# Fitting a Minibinder to a CheY-like Receiver

How do you cover a greasy patch of protein when polar and charged groups sit right beside it? Burying hydrocarbon is usually favorable, while taking water away from a charge is costly, and a binder has to negotiate both within a few helical turns. That is the problem posed by our target, a response regulator with a CheY-like receiver from Gammaproteobacteria.

Here is the target sequence, which may be one domain of the protein: MSFKLLIVDDSQVCLMLTRGYVQSFRPDWSCSTAGSAEEAMTLIELQHFDAYSLDYNLPGRNGLELARWIRGRDQHCFIGLLTSNIMNYIEDQAMTDKINYYRKPAKPDVIQQFVSDIERYTLCT

And here is our starting minibinder, 65 residues long: PPLTQEEREERAMRIIAAIVEALKQGKIDEATGRRMARELLPDNPEMLEMGLFLIKLVMKELAAQ

Structure prediction before any mutation:
Amino acid sequence: MSFKLLIVDDSQVCLMLTRGYVQSFRPDWSCSTAGSAEEAMTLIELQHFDAYSLDYNLPGRNGLELARWIRGRDQHCFIGLLTSNIMNYIEDQAMTDKINYYRKPAKPDVIQQFVSDIERYTLCT
Amino acid sequence: PPLTQEEREERAMRIIAAIVEALKQGKIDEATGRRMARELLPDNPEMLEMGLFLIKLVMKELAAQ
């Protein structure tokens, strides 16, 4: 079974970049995409994902709210929260909920770190 | 005052997004899109690399249709 990543971002450009870089680093991973928290929640109810890349700026329910919903259902998955605007209170909340935090834009070094963090996490769990 | 790194990156992402939209609508070809990226992102080599990568992905997707 391939490793399953869900990428959630309402920007098609951001979805393509993140998926493109992840696939260049790990072509063996299966990447699904969702354009909203609601679409993501529907997909999560239908299948299992090992890791998540969540944009903070989602319409309606933001990425941190989605991350907490996911964490309530799965204590063991890896959750990455991507945002263009870093604020101390967001970072503090992410750490409390075991959510990993990354700065947008999704540059290759940022995505490489994201993939590397997932690899370390899965080795330790 | 000069733009911050964050402001330059945000501006660059908007430029990249505009080029991608024009490619998807068929208003420009790949060569034009790549030239526009080089002209509009001259002092941002990381963002130019991302833009050129994304143009390649868009053209691959369009070719598969």
């Amino acid at each position: 079974m391939s490793f399953k990543l869900l990428i959630v971002d309402d920007s098609q450009v951001c979805l393509m970049l993140t998926r493109g870089y992840v696939q260049s680093f790990r072509p063996d991973w299966s990447c699904s995409t969702a354009g909203s928290a609601e679409e993501a929640m529907t997909l999560i109810e239908l299948q299992h994902f090992d890791a998540y890349s969540l944009d903070y700026n989602l319409p309606g329910r933001n990425g941190l709210e989605l991350a907490r919903w996911i964490r309530g259902r799965d204590q063991h998955c890896f959750i990455g929260l991507l945002t263009s605007n870093i604020m101390n209170y967001i970072e503090d909340q992410a750490m409390t909920d075991k959510i990993n935090y990354y700065r947008k834009p999704a540059k290759p070094d940022v995505i490489q770190q994201f993939v590397s963090d997932i690899e370390r996490y899965t080795l330790c769990t | 005052p000069p733009l911050t790194q964050e402001e330059r990156e945000e501006r660059a992402m908007r430029i990249i997004a505009a080029i991608v939209e024009a490619l998807k609508q068929g208003k420009i070809d790949e060569a034009t899109g790549r030239r526009m990226a080089r002209e509009l992102l001259p002092d941002n080599p990381e963002m130019l690399e991302m833009g050129l990568f994304l143009i390649k992905l868009v053209m691959k997707e369009l070719a598969a249709q």

Every structure and binding effect we discuss is computed, and none is measured in a laboratory.

On the target, V13, M16, L17, G20 and Y21 form a largely nonpolar helical face, with S11 and Q12 at one end. Nearby lie P105, K107, P108 and D109. The binder meets this surface with helices 1 and 3. Each design mutates the best binder so far, which we call the template, and only a design that improves on the template replaces it.

## The helical face and its borders

We begin with I16M + A17E, in helix 1. Binder I16 has no lasting contact with the target, and A17 grazes target V13. The prediction: a better binder. The new methionine brushes target V13 and L17, the glutamate rests against V13, and binder L57 now reaches target G20. Longer side chains may close a gap, though we cannot divide the credit. Both mutations enter the template.

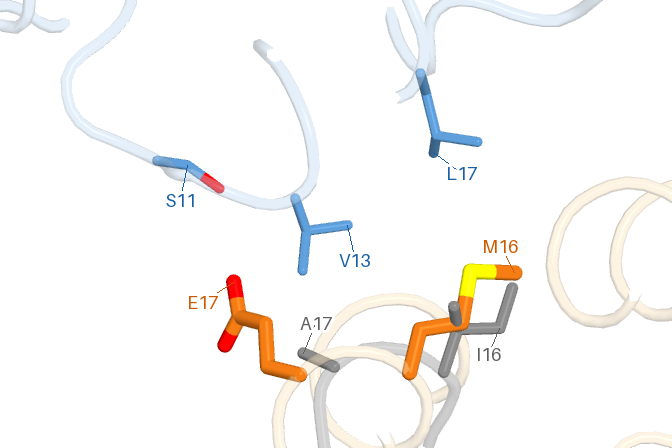
I16M + A17E near target S11, V13 and L17, with old side chains in gray, new ones in orange and target residues in blue. These views use one predicted model apiece and draw its polar contacts as dashes; the text goes by what most predictions agree on, which may be fewer bonds.

Over in helix 3, we try E46D + F53D. Binder E46 forms a salt bridge with target K107, while F53 lies against target G20 and Y21. For predicted binding, this pair is severely detrimental. D46 keeps the bridge, and D53 even hydrogen-bonds to target Y21, but no longer covers G20. Glycine leaves room for a broad ring, and putting a small, charged group there is the likelier cost.

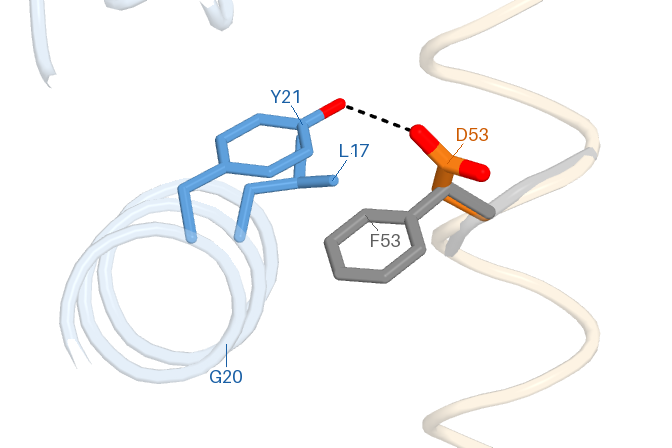
F53D beside target L17, G20 and Y21.

Now take E6K + L54I. Binder E6, in helix 1, skims target S84, and L54, in helix 3, sits among target V13, M16 and L17. In the model, the change is essentially inconsequential for binding. K6 settles against target S84, while I54 holds M16 and L17 but lets go of V13. A hydrophobe of the same size seems tolerable, unless a gain and a loss cancel.

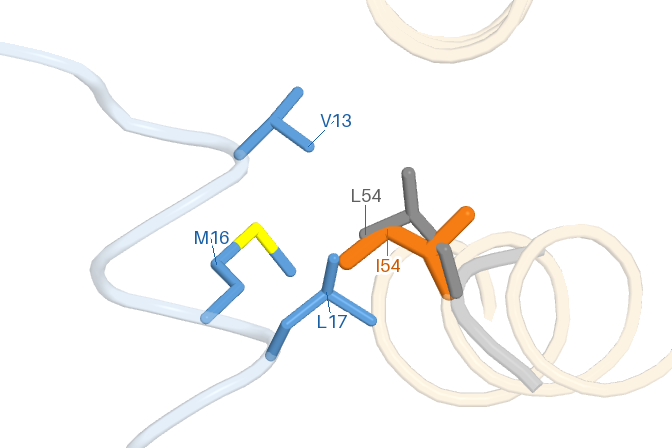
L54I with target V13, M16 and L17.

E46D + L57F shortens the partner of target K107 and enlarges a helix 3 leucine that covers target M16 and G20. For this variant, the computed affinity declines. F57 adds contact with target R19, and binder E61 forms a salt bridge to that arginine, but this time D46 loses its bridge to K107. The shorter acid may reach unreliably, or the ring may fit poorly despite touching more.

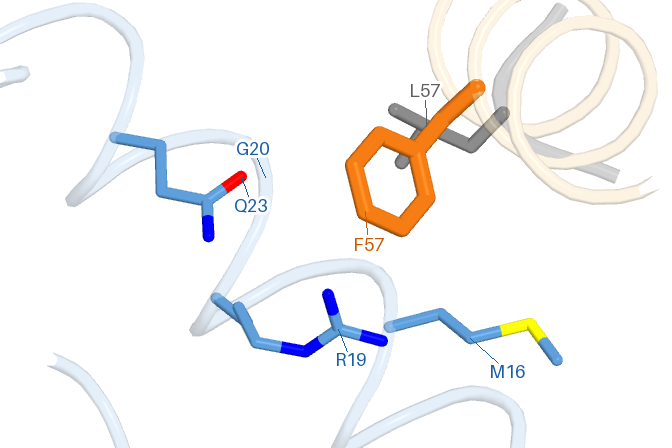
L57F among target M16, R19, G20 and Q23.

In M47V + F53E, we change a helix 3 methionine that just reaches target K107, along with the ring over target G20 and Y21. The prediction: a far worse binder. The modelled pose is too uncertain for us to read contacts. We can only note that an acid again replaces binder F53, which suggests the same chemical mismatch.

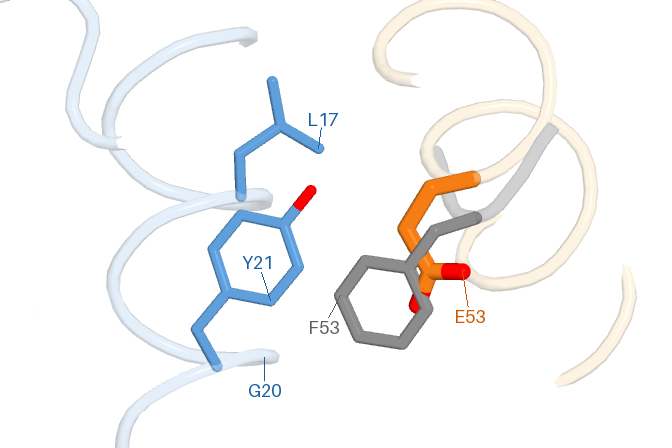
F53E with target L17, G20 and Y21.

## Around target Q12 and V13

Back on helix 1, consider E17A + K24M. Binder E17 leans on target V13, and K24 lightly touches target M16. For binding to the target, the pair is predicted to be neutral. A17 only grazes V13, and M24 brushes target Q12. This hints that I16M matters more than A17E in the earlier gain, although K24M could be masking a loss. The template keeps E17 and K24.

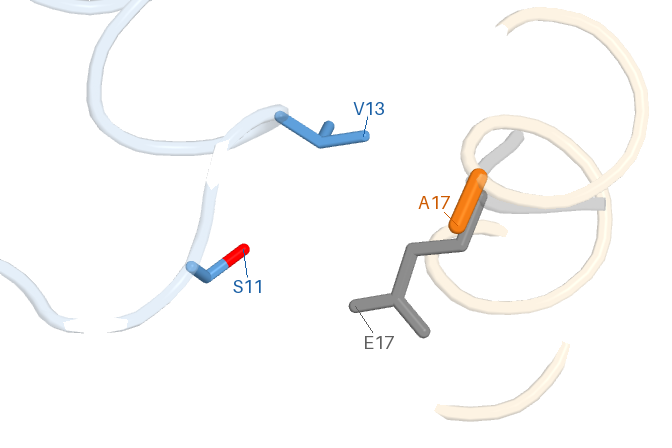
E17A beside target S11 and V13.

Next comes V20Y + N44S. Binder V20, in helix 1, contacts target V13, while N44 sits in a loop without a steady target partner. The combination proves beneficial for modelled binding. Y20 spreads across target Q12, V13 and M16, and binder E17 gains a hydrogen bond to target S11. S44 stays off the interface, so the ring's wider coverage is the plausible explanation, though it is not tested alone. We carry both mutations forward.

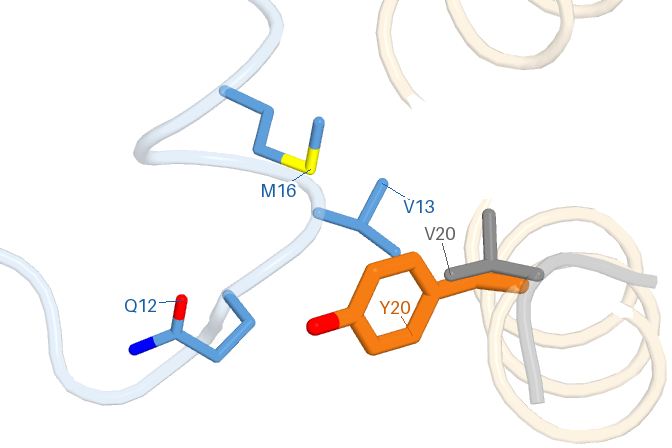
V20Y against target Q12, V13 and M16.

With Y20V + L54V, we shrink that tyrosine and the leucine nestled among target V13, M16 and L17. The predicted affinity declines. V20 reaches target Q12 and V13 but not M16, while V54 keeps the leucine's partners. Binder M16 moves onto target V13, and binder E21 and K24 hydrogen-bond to target Q12. Those additions apparently cannot repay the surface lost with two smaller side chains.

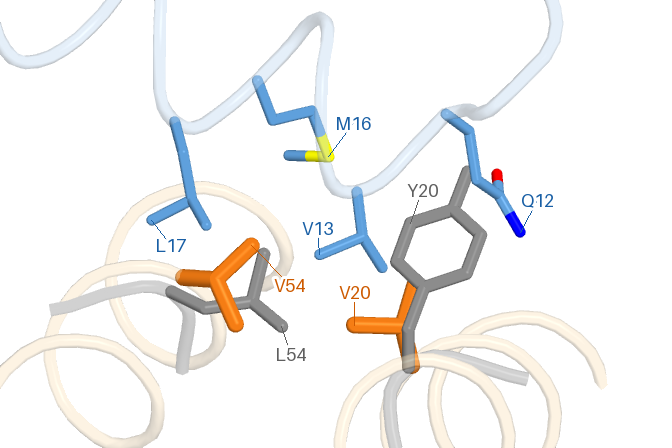
Y20V + L54V with target Q12, V13, M16 and L17.

## The rim and the loop around target K107

D29N + E49D involves a binder loop residue with no regular target contact and a helix 3 glutamate at the fringe of target Y21. The prediction: no real change in binding. Neither new residue engages the target, and binder M50 slips off Y21 at no evident cost. These two positions are probably too peripheral for such mild substitutions to matter.

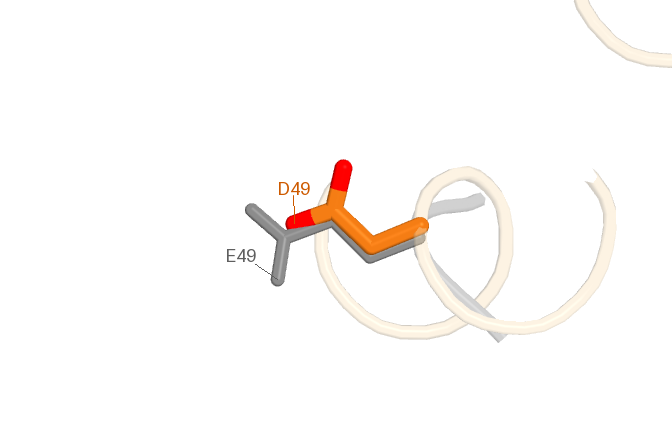
E49D, with no target residue near enough to draw.

What about Q5E + T32E? Binder Q5, early in helix 1, glances off target K107, and T32, in helix 2, has no stable contact with the target. For computed binding, the pair is neutral. E5 still only grazes the lysine, and E32 finds no partner. Placing an acid loosely near a positive charge seems to buy little.

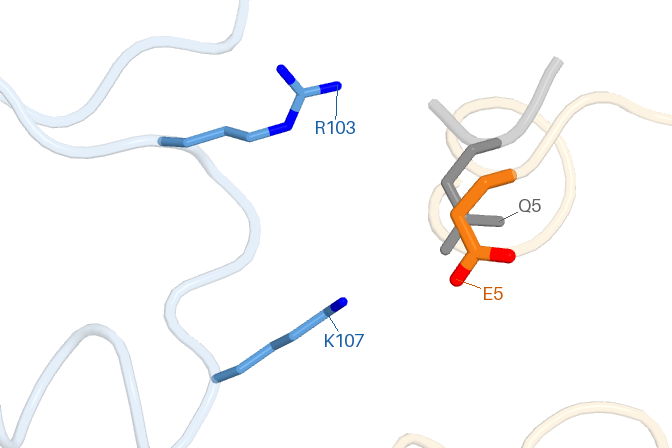
Q5E near target R103 and K107.

Along the same helix 1, we make E6L + E9K. In this template, binder E6 rests on target S84, while E9 lies against target P105 and forms a salt bridge with K107. The change is harmful to predicted binding. L6 scarcely reaches S84, and K9 stays on P105 but now brings a positive charge close to K107. Trading attraction for repulsion is a likely cause, and the looser serine contact may contribute.

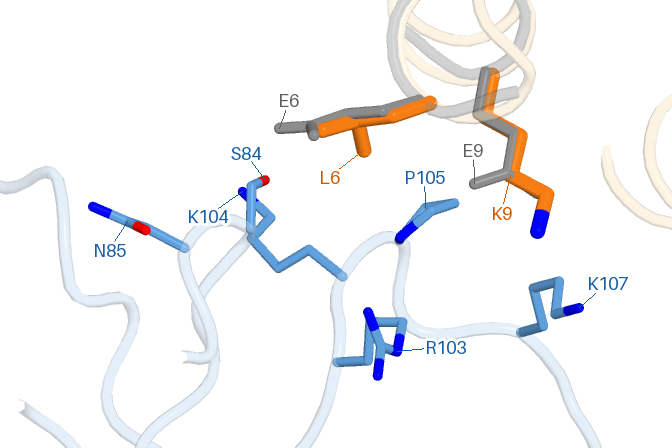
E6L + E9K with target S84, N85, R103, K104, P105 and K107.

## Around target M16

E49V + L57K alters the glutamate that skims target Y21 and the leucine over target M16 and G20. Here the expected affinity declines. V49 makes no lasting contact, and K57 has only a light hold on the leucine's partners. Binder M47 meets target K107 and binder E61 meets target M16, but the hydrogen bond to target S11 disappears. Lysine presumably prefers water to this nonpolar patch.

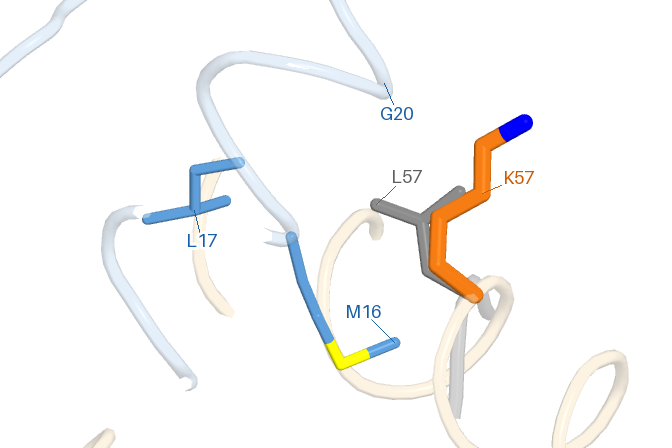
L57K beside target M16, L17 and G20.

In Y20W + L57A, one side chain grows and another shrinks. Binder Y20 spans target Q12, V13 and M16, and L57 covers target M16 and G20. The prediction: a worse binder. W20 misses M16, A57 hardly reaches it, and binder M50 leaves target Y21. Both mutations uncover the target methionine, so either could be responsible.

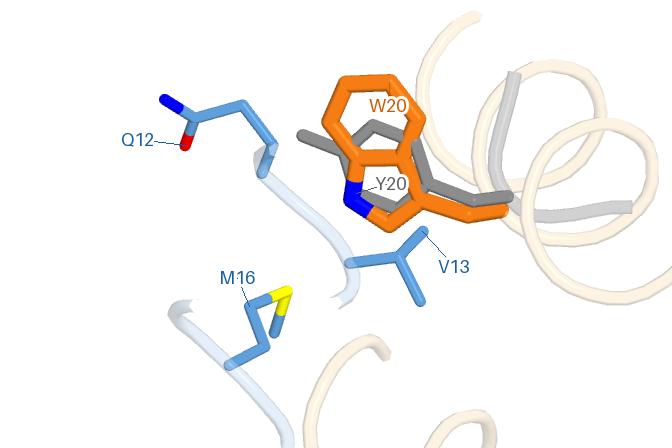
Y20W with target Q12, V13 and M16.

## The charged edges

Now we make E46R + L54S. Binder E46 pairs with target K107, although it also sits near the negative charge of target D109, and L54 contacts target V13, M16 and L17. For modelled binding, this design is strongly detrimental. R46 lies along target K107 and P108 with no salt bridge, and S54 retains only L17. Any relief from escaping D109's repulsion is probably swamped by losing both an ion pair and hydrophobic packing.

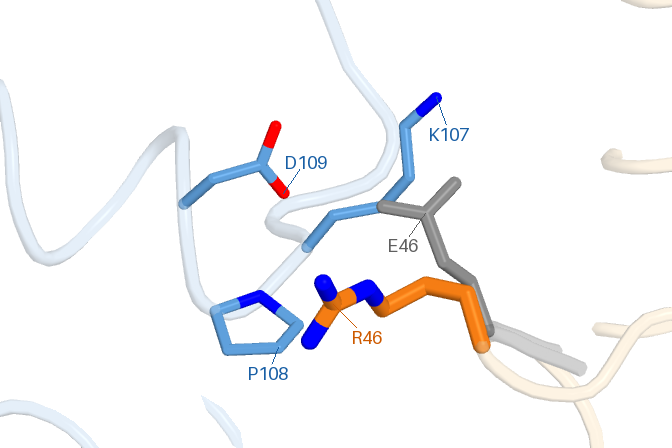
E46R near target K107, P108 and D109.

E21D + K60E shortens an acid in helix 1 and reverses a charge in helix 3. Neither original residue has a consistent target contact in this template. The pair is inconsequential for predicted binding. The replacements remain unengaged, though binder E9 packs more closely against target K107. A charge reversal appears tolerable where there is no partner to lose.

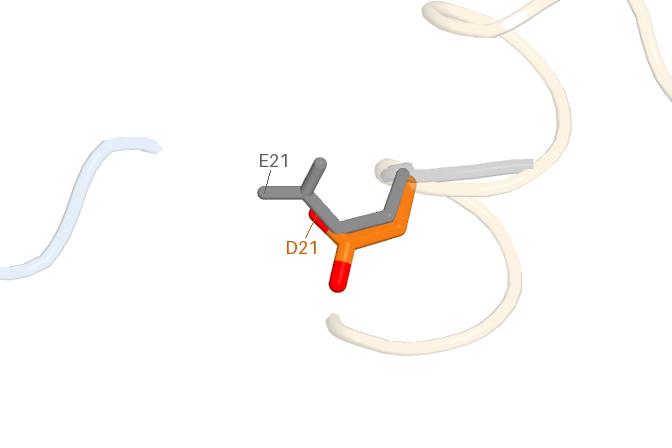
E21D, with no target residue in drawing range.

Then we have E9R + F53M. Binder E9 touches target P105 and bridges to K107, and F53 covers target G20 and Y21. For this variant, the computed affinity falls steeply. R9 puts like charge beside K107, while M53 contacts target L17 and Y21 and leaves G20. Binder M13 also loses P105, and binder E17 loses its bond to target S11. Repulsion and the missing ring may together unsettle both helices.

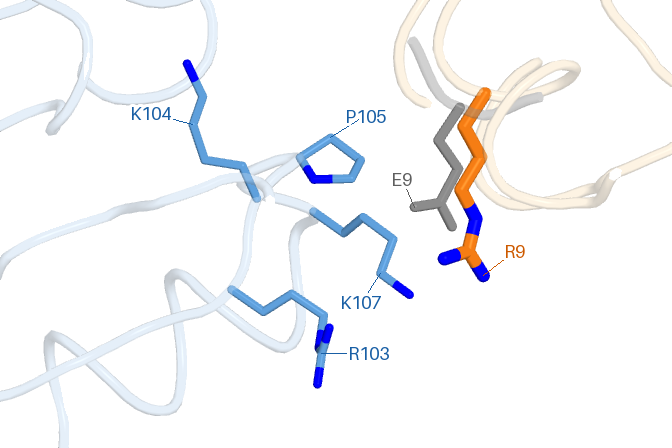
E9R with target R103, K104, P105 and K107.

## Across the nonpolar center

Consider E17L + M50D. Binder E17 touches target V13 and hydrogen-bonds to S11, while M50, in helix 3, lies among target Y21, K107 and P108. The prediction: a much worse binder. The new leucine keeps V13 but cannot make the hydrogen bond. D50 touches target L17 and hydrogen-bonds to Y21, abandoning K107 and P108. Binder E9 loses its salt bridge, and binder M13 and Y20 lose target P105 and V13, respectively. A charge in methionine's largely nonpolar seat plausibly drives this disruption.

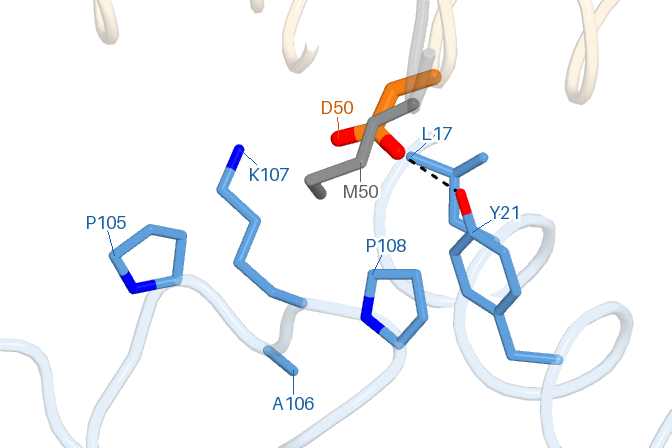
M50D among target L17, Y21, P105, A106, K107 and P108.

R8Q + L54F changes a helix 1 arginine with no steady target partner and the leucine facing target V13, M16 and L17. For expected binding, the pair is detrimental. Q8 stays unengaged, and F54 keeps the leucine's neighbors. However, binder M50 exchanges target P108 for L17, binder Y20 loses target V13, and the bond to target S11 breaks. The bulkier ring may be nudging the surrounding contacts out of place.

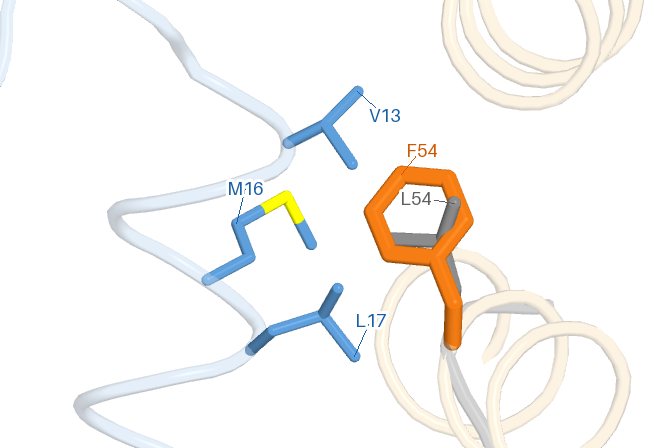
L54F against target V13, M16 and L17.

In A12G + Y20V, both mutations lie in helix 1. Binder A12 makes no persistent target contact, and Y20 covers target Q12, V13 and M16. The change proves harmful to predicted binding. G12 remains off the interface, V20 holds only target V13, and binder E17 loses its bond to target S11. Reduced coverage fits our other replacements of this tyrosine, although glycine may also destabilize the helix.

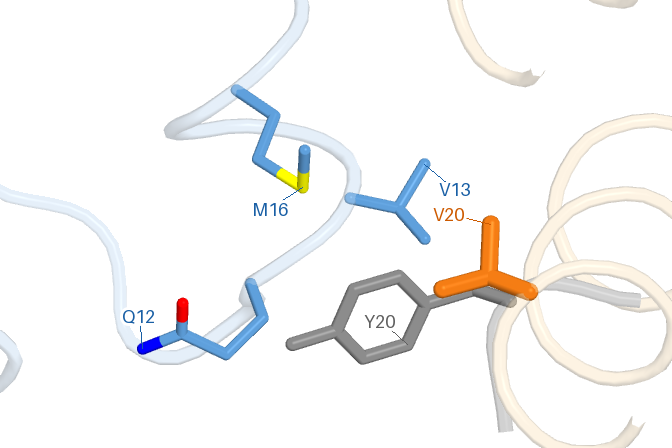
Y20V beside target Q12, V13 and M16.

## The whole interface

Our best design carries I16M + A17E + V20Y + N44S. It is predicted to bind far better than the starting minibinder, and its interface is modelled with confidence.

Here is its sequence: PPLTQEEREERAMRIMEAIYEALKQGKIDEATGRRMARELLPDSPEMLEMGLFLIKLVMKELAAQ

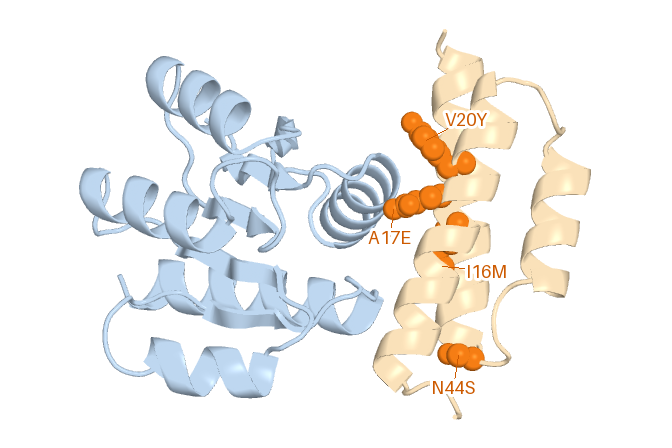
The final complex, with the target in pale blue, the binder in pale orange and side chains that differ from the start as orange spheres.

So what does this target want? Because the mutations come in pairs, our conclusions about single positions are inferences. On binder helix 3, the predictions favor a fitted nonpolar surface: methionine at 50 between target Y21 and P108, phenylalanine at 53 over target G20 and Y21, and leucines at 54 and 57 around target M16, supported by the unchanged binder V58. Position 54 seems to tolerate isoleucine, while designs with smaller or bulkier residues there fare worse.

On helix 1, they favor tyrosine at 20, which spans target Q12, V13 and M16 as neither valine nor tryptophan does. Binder M16 and E17 help as a pair, with the glutamate reaching target S11 once the tyrosine is present. Binder E6 and M13 rest on target S84 and P105, respectively. Acids at binder positions 9 and 46, preferably glutamates, complete the interface by pairing with target K107.

Peripheral positions leave some freedom, but the predictions argue against positive charges facing that lysine, and against charged or small polar residues in the nonpolar center, even when they offer a new hydrogen bond. They favor a binder that covers the target's helical face snugly and meets its K107 with negative charge.